The target is a tRNA/rRNA methyltransferase SpoU type domain-containing protein from the Bacteroidota/Chlorobiota group.

Target sequence: MVESTNSYELFKDLKTSDIYRSLSRPIIIADDIRTPENLGSIIRLGANIGALKVIFISERGKDFKTFKIAKTASGADKKIPWLFVDDFISARKIIPPDYQLVSIETSSKSKNIFGTKMPEKVCFVIGNEVKGIRTEIINHSYEVLHIPIPGIISSLNVTHALSIALFEWFRQMK

Starting binder: MEKEELVKLYKEAMKKLEKGVKEFTVKIGGKTYRVTIEQYEDEINSIFLRLTDVNGDEDDYINIEFVDSDGELSIIYND

Predicted structure:
């Protein structure tokens, strides 16, 4: 029988405050996420990595009920900053100017995430579950990275893609 | 929420933060809100507030961020 433990006990020596004394916290931008479940999961991932904030770009952000987002956030929705903004221009106003946008998207100019050095001050962009990231945002990205998929199914859920991107960044910066 | 109320809330939050206080209450529009200030020690140009109606559901809250960029205050809030 494997004895259970909790993540706090296992990771208590990996203190967020010690890590981010010499690093800058990542920012997450999610463009046009349509389901509360994905919104909550993205917030949870932000809390997992120690993100500075999570920004959802949605013209209809007011239509999402926070209690539905809370269901999948596992308390993270009350522990880290997150907001809806109406458009990319509004998102840029609340991002520090020295942060660089890194879009996680497959495109003709994208690079393999595992072979590309990422900036320390990073703002990750993920996009709509079907449509991906708007061209406007792609065009403002310092870098566009894809996750290489070796299996038969060539697409990842947006939250899985974000998880890989965040922890590849963390691996590079630790 | 009116802009005047938001600016007043910002000023109060700044005063509380200067004293190391990260939670307080305010009355806005006949409701009493518990205000939680979320400020990382490495964040100097913004203040994030979460407002929860003390008589309401804790999963029904308002998020507000104030960002000071070169003396201009941007206010983003989700009600």
């Amino acid at each position: 029988m494997v004895e259970s433990t909790n993540s706090y006990e296992l990771f208590k020596d990996l203190k967020t405050s010690d890590i981010y004394r010499s690093l800058s916290r990542p920012i997450i931008i999610a463009d046009d996420i349509r389901t509360p479940e994905n919104l909550g999961s993205i917030i949870r991932l932000g809390a997992n990595i120690g993100a500075l904030k999570v920004i959802f770009i949605s013209e209809r952000g007011k239509d999402f009920k926070t209690f539905k987002i809370a269901k999948t956030a596992s308390g993270a929705d009350k522990k880290i900053p997150w907001l809806f903004v109406d458009d990319f221009i509004s998102a840029r106003k609340i991002i520090p100017p020295d942060y660089q946008l890194v879009s996680i998207e497959t495109s003709s100019k994208s690079k393999n995430i595992f072979g590309t050095k990422m900036p320390e001050k990073v703002c990750f962009v993920i996009g709509n579950e079907v449509k991906g990231i708007r061209t406007e945002i792609i065009n403002h990205s310092y870098e566009v990275l894809h996750i290489p998929i070796p299996g038969i199914i060539s697409s990842l859920n947006v939250t899985h893609a974000l998880s890989i991107a965040l922890f590849e960044w963390f691996r590079q910066m630790k | 929420m009116e802009k005047e109320e938001l600016v007043k809330l910002y000023k109060e939050a700044m005063k509380k933060l200067e004293k190391g206080v990260k939670e307080f209450t305010v009355k806005i529009g006949g409701k009493t809100y518990r205000v939680t200030i979320e400020q990382y020690e490495d964040e100097i140009n913004s203040i994030f507030l979460r407002l929860t109606d003390v008589n309401g559901d804790e999963d029904d809250y308002i998020n507000i961020e104030f960002v000071d960029s070169d003396g201009e205050l941007s206010i983003i809030y989700n009600d």

Every structure here, like every gain, loss or tie, is computed rather than measured.

## Positions 68 and 69

What happens with glutamine in place of the binder's Asp68 and glutamate in place of Ser69, two residues with no lasting target contact? The candidate ranks lower than the starting design, which remains the running best. Neither newcomer engages the target, so contacts do not explain the drop.

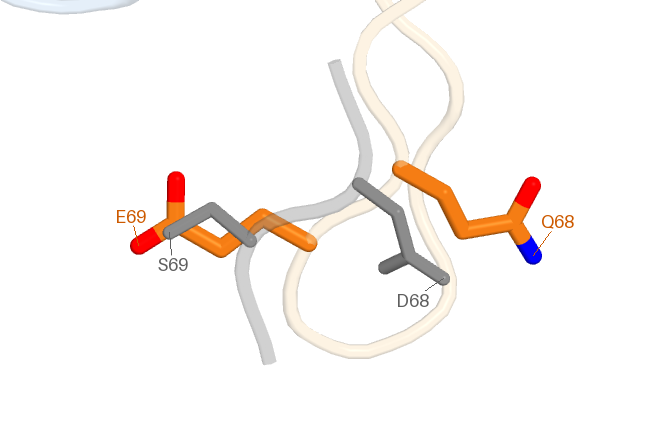
Glutamine and glutamate (orange) in place of Asp68 and Ser69 (gray), with no target residue (blue elsewhere) near enough to draw. The close-ups each come from a single predicted structure, whose polar contacts are dashed; the discussion ignores those that don't recur across predictions.

## Position 48

The binder's Phe48 rests against the target's Pro81, Trp82 and Leu83. What does tyrosine do in its place? Computed binding goes down sharply. The ring keeps those neighbours and adds a hydrogen bond to the Trp82 backbone, but burying a hydroxyl may cost more than that bond repays.

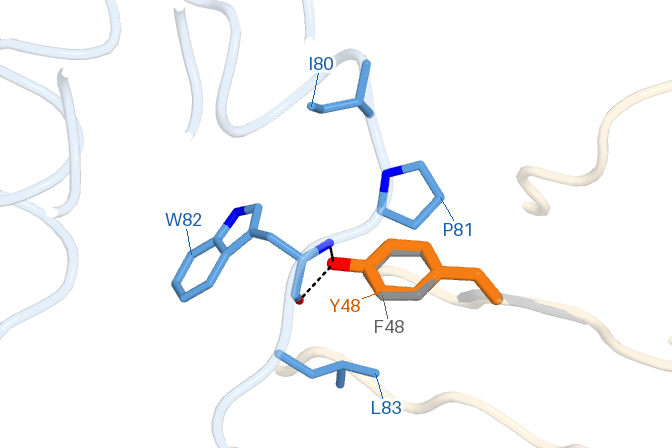
Tyrosine in place of Phe48, beside target Pro81, Trp82 and Leu83.

## Positions 38 and 59

What about arginine in place of Glu38, which grazes target residues Lys78 to Pro81, and serine in place of Asp59? That aspartate hydrogen-bonds through its backbone to target Thr66 and Phe67, touches Ala70 and forms a salt bridge with Lys78. Predicted binding is greatly reduced, and the binder cannot be placed reliably. Removing two negative charges and adding a positive one near lysines could be responsible.

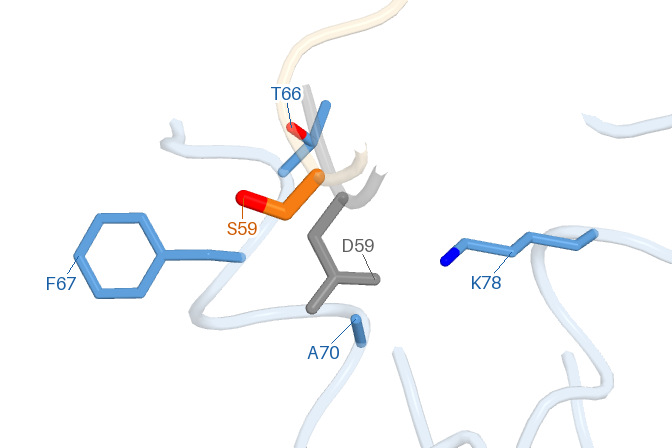
Serine in place of Asp59, with target Thr66, Phe67, Ala70 and Lys78.

## Positions 65 and 79

The binder's Glu65 forms a salt bridge with target Lys53 and touches Leu83, while its Asp79 has no steady partner. How does leucine in place of Glu65 fare, with alanine in place of Asp79? The modelled interface improves, and both mutations carry forward. Leu65 meets target Leu83 and Ile94, and Ala79 stays out of contact. Nonpolar packing probably suits this patch better than a charge, though neither mutation is tested alone.

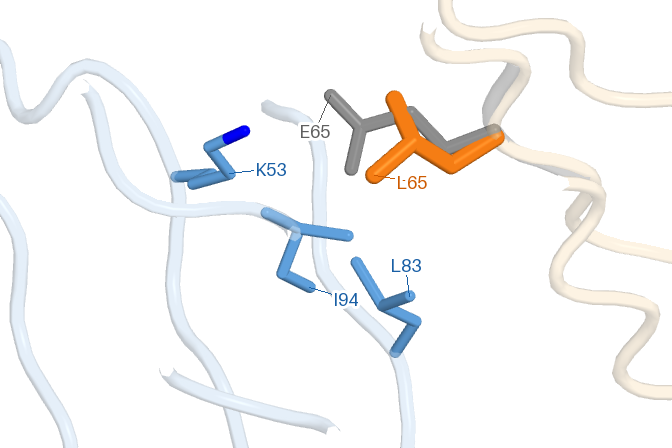
Leucine in place of Glu65, near target Lys53, Leu83 and Ile94.

## Positions 38 and 60

Binder Glu38 only skims target Lys78 to Pro81, and binder Asp60 hardly reaches target Thr66. What follows from valine in place of Glu38 and histidine in place of Asp60? Computed binding goes up, making this the running best.

Val38 settles against target Ile80 and Pro81, and His60 against Phe67. Nearby, the binder's Tyr40 loses contacts, while its Gln39 gains target Leu52 and Pro81 and its Glu41 gains Lys53. Closer packing is a likely cause, but the credit cannot be divided.

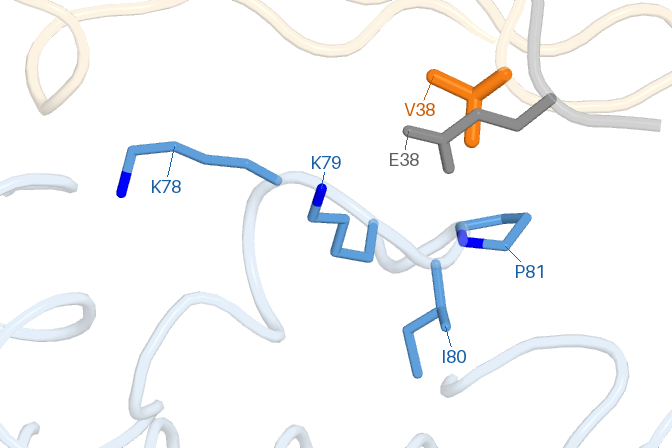
Valine in place of Glu38, beside target Lys78 to Pro81.

## Positions 48 and 76

Binder Phe48 covers target Pro81 to Leu83, and binder Ile76 also touches Leu83. What comes of glutamine in place of Phe48 and valine in place of Ile76? The modelled interface deteriorates badly. Val76 still reaches Leu83, but Gln48, despite bonding to the Trp82 backbone, packs only against Pro81, and binder Gln39 loses its hold. Together with the tyrosine result, this suggests that position 48 prefers a wholly nonpolar side chain.

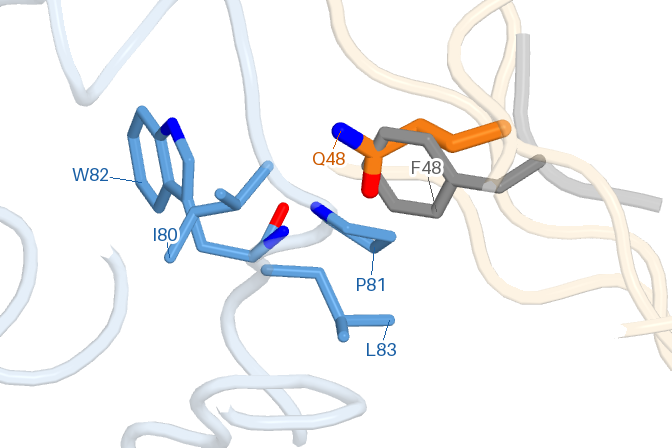
Glutamine in place of Phe48, beside target Ile80 to Leu83.

## Positions 39 and 43

Binder Gln39 bonds to the target's Leu52 backbone and touches Pro81; binder Glu43 lies on target Pro96, near the like-charged Asp98. Where does leucine in place of Gln39, with tyrosine in place of Glu43, leave us? The candidate ranks far lower. Leu39 touches Leu52 and Pro81, and Tyr43 keeps Pro96. The lost hydrogen bond and lost packing between binder Glu41 and target Lys53 may contribute, without clearly explaining so large a fall.

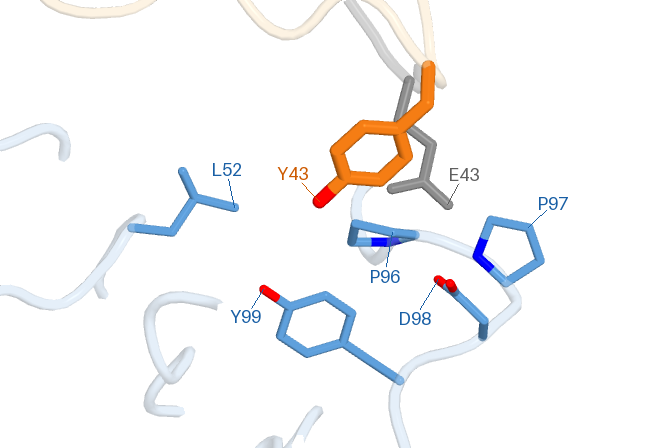
Tyrosine in place of Glu43, near target Leu52 and Pro96 to Tyr99.

## Position 42

The binder's Asp42 sits in a loop with no regular target contact. What does glutamate do in its place? It is expected to enhance affinity, and it joins the running best. Glu42 finds no steady partner either. Binder Ile76 now reaches target Ile94, so the effect may be indirect.

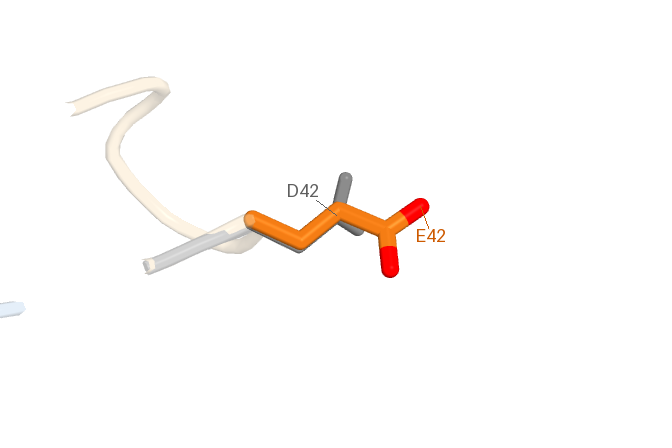
Glutamate in place of Asp42, with no target residue close enough to show.

## Positions 39 and 60

Binder Gln39 holds target Leu52 and Pro81, and binder His60 leans on target Phe67. What if we have serine in place of Gln39 and aspartate in place of His60? Predicted binding is essentially unchanged, and the running best stands. Ser39 merely brushes Pro81, as Asp60 does target Thr66. The surrendered contacts seem dispensable, hinting that Val38 matters more than His60 in their shared gain.

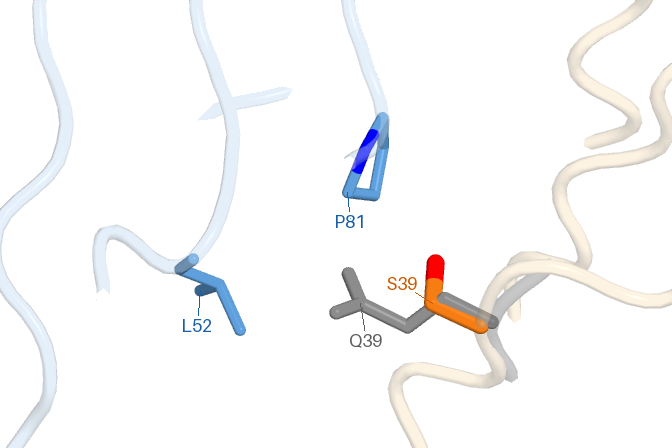
Serine in place of Gln39, with target Leu52 and Pro81.

## Positions 38 and 59 again

Binder Val38 sits against target Ile80 and Pro81, while binder Asp59 engages target Thr66, Phe67, Ala70 and Lys78. How about tryptophan in place of Val38 and isoleucine in place of Asp59? Computed binding goes down steeply, and no trustworthy arrangement of the complex emerges. Tryptophan may be too bulky, or the aspartate may be needed. Both candidates lacking Asp59 also alter position 38, so the causes remain entangled.

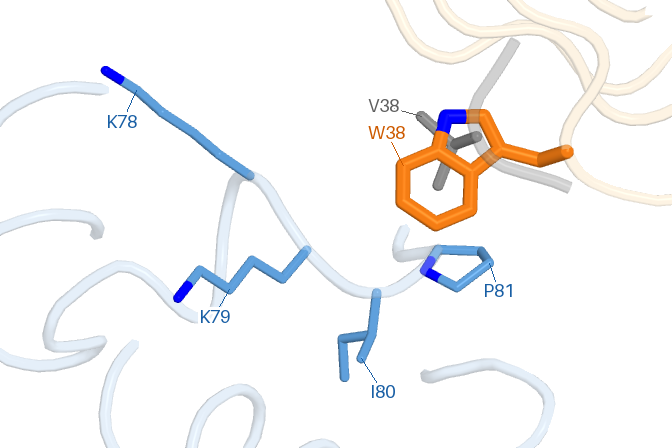
Tryptophan in place of Val38, with target Lys78 to Pro81.

## Positions 44 and 58

What results from methionine in place of Ile44, which contacts target Ile94 and Pro96, and alanine in place of Glu58, which lies along target Lys78? The pair is expected to reduce affinity. Met44 adds target Ile95, but Ala58 scarcely reaches Lys78, and binder Glu41 stops packing against target Lys53. Losing an acidic neighbour for Lys78 perhaps outweighs the extra nonpolar contact.

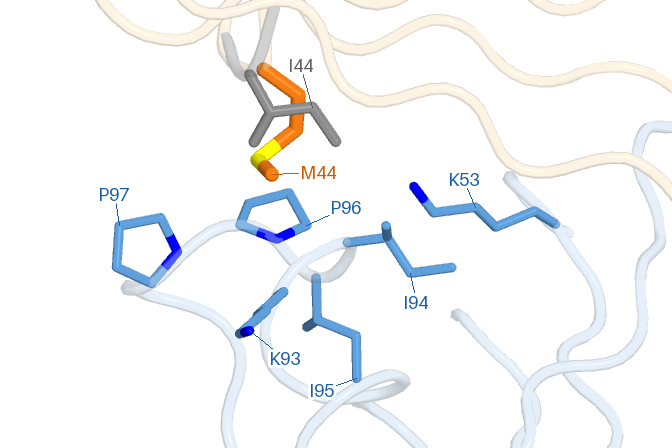
Methionine in place of Ile44, near target Ile94, Ile95 and Pro96.

## Positions 43 and 78

Binder Glu43 touches target Pro96; binder Asn78 touches target Leu83 and Phe84 and bonds to the latter's backbone. Which way do aspartate in place of Glu43 and histidine in place of Asn78 take us? The modelled interface deteriorates. The shorter Asp43 nearly loses Pro96. His78 still touches Phe84 but bonds instead to the backbone of target Gly61 and Phe64, while binder Ile76 trades target Ile94 for Val85. Either mutation could loosen the fit.

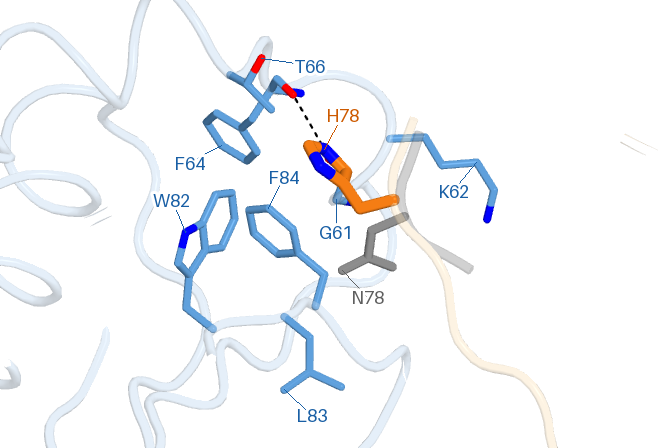
Histidine in place of Asn78, near target Gly61, Phe64, Leu83 and Phe84.

## Positions 50 and 61

Binder Arg50 hydrogen-bonds to the target backbone at Asp77, Lys78 and Ile80. Binder Tyr61 lies among target Thr66, Lys78 and Trp82 and bonds to Asp77. What do alanine in place of Arg50 and valine in place of Tyr61 bring? Predicted binding is much reduced. Ala50 has no stable contact, and Val61 retains only Lys78. These short side chains presumably can neither fill the space nor replace the hydrogen bonds.

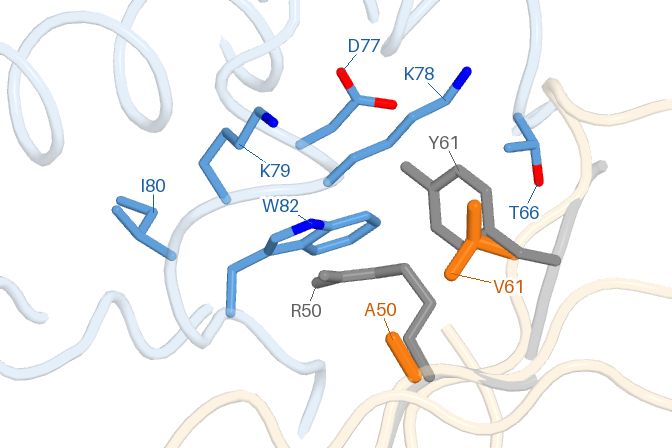
Alanine and valine in place of Arg50 and Tyr61, with target Thr66, Asp77 to Ile80 and Trp82.

## Position 63

The binder's Asn63 hydrogen-bonds to the backbone of target Trp82. What happens with valine in its place? The candidate ranks far lower, and its position on the target becomes uncertain. Valine's branched, nonpolar side chain cannot make that bond, so this lone mutation suggests that the amide helps anchor the binder.

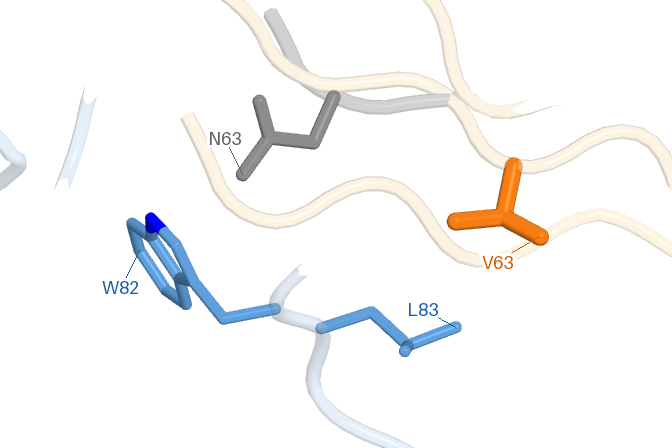
Valine in place of Asn63, laid onto the earlier design's pose beside target Trp82 and Leu83.

## Position 76

And tyrosine in place of Ile76, which nestles against target Leu83 and Ile94? Computed binding goes down. Tyr76 keeps both partners, but binder Asn78 loses its contact with Leu83, possibly because the larger ring crowds the site.

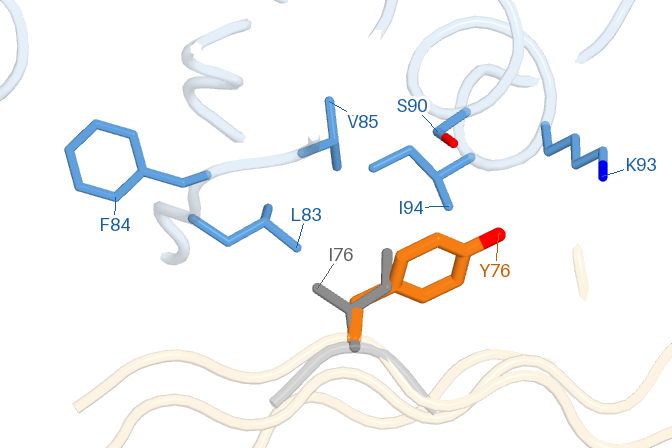
Tyrosine in place of Ile76, near target Leu83, Val85 and Ile94.

## What the target wants

The best design overall ranks far higher than the start and carries Val38, Glu42, His60, Leu65 and Ala79.

Final binder: MEKEELVKLYKEAMKKLEKGVKEFTVKIGGKTYRVTIVQYEEEINSIFLRLTDVNGDEDHYINILFVDSDGELSIIYNA

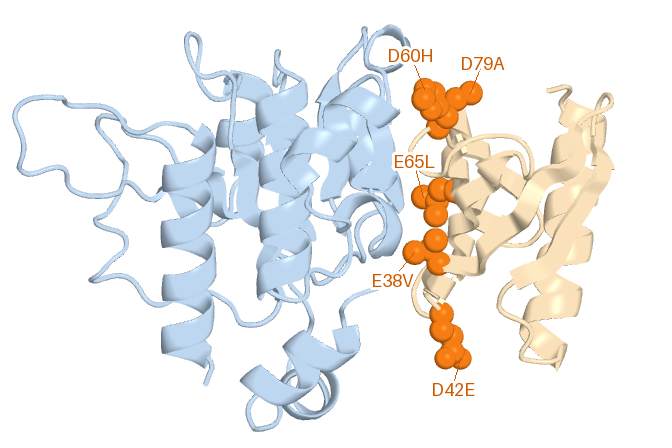
The final complex, with the target pale blue, the binder pale orange and the mutated side chains as orange spheres.

The predictions favor nonpolar side chains over the target's Ile80, Pro81, Leu83 and Ile94: on the binder, valine at 38, phenylalanine at 48, leucine at 65 and isoleucine at 76. They also favor hydrogen bonds to the target's backbone, most clearly from binder Asn63 and, judging from paired mutations, from Arg50 and Asn78. Around target Asp77 and Lys78, paired results likewise support keeping the binder's aromatic Tyr61 and acidic Glu58 and Asp59.

They disfavor polar groups at binder position 48, valine at 63, a bulky ring at 76, and shrinking 50 and 61 together. Large residues at 38 and replacements for Glu43 are also suspect, though each is seen only alongside another mutation.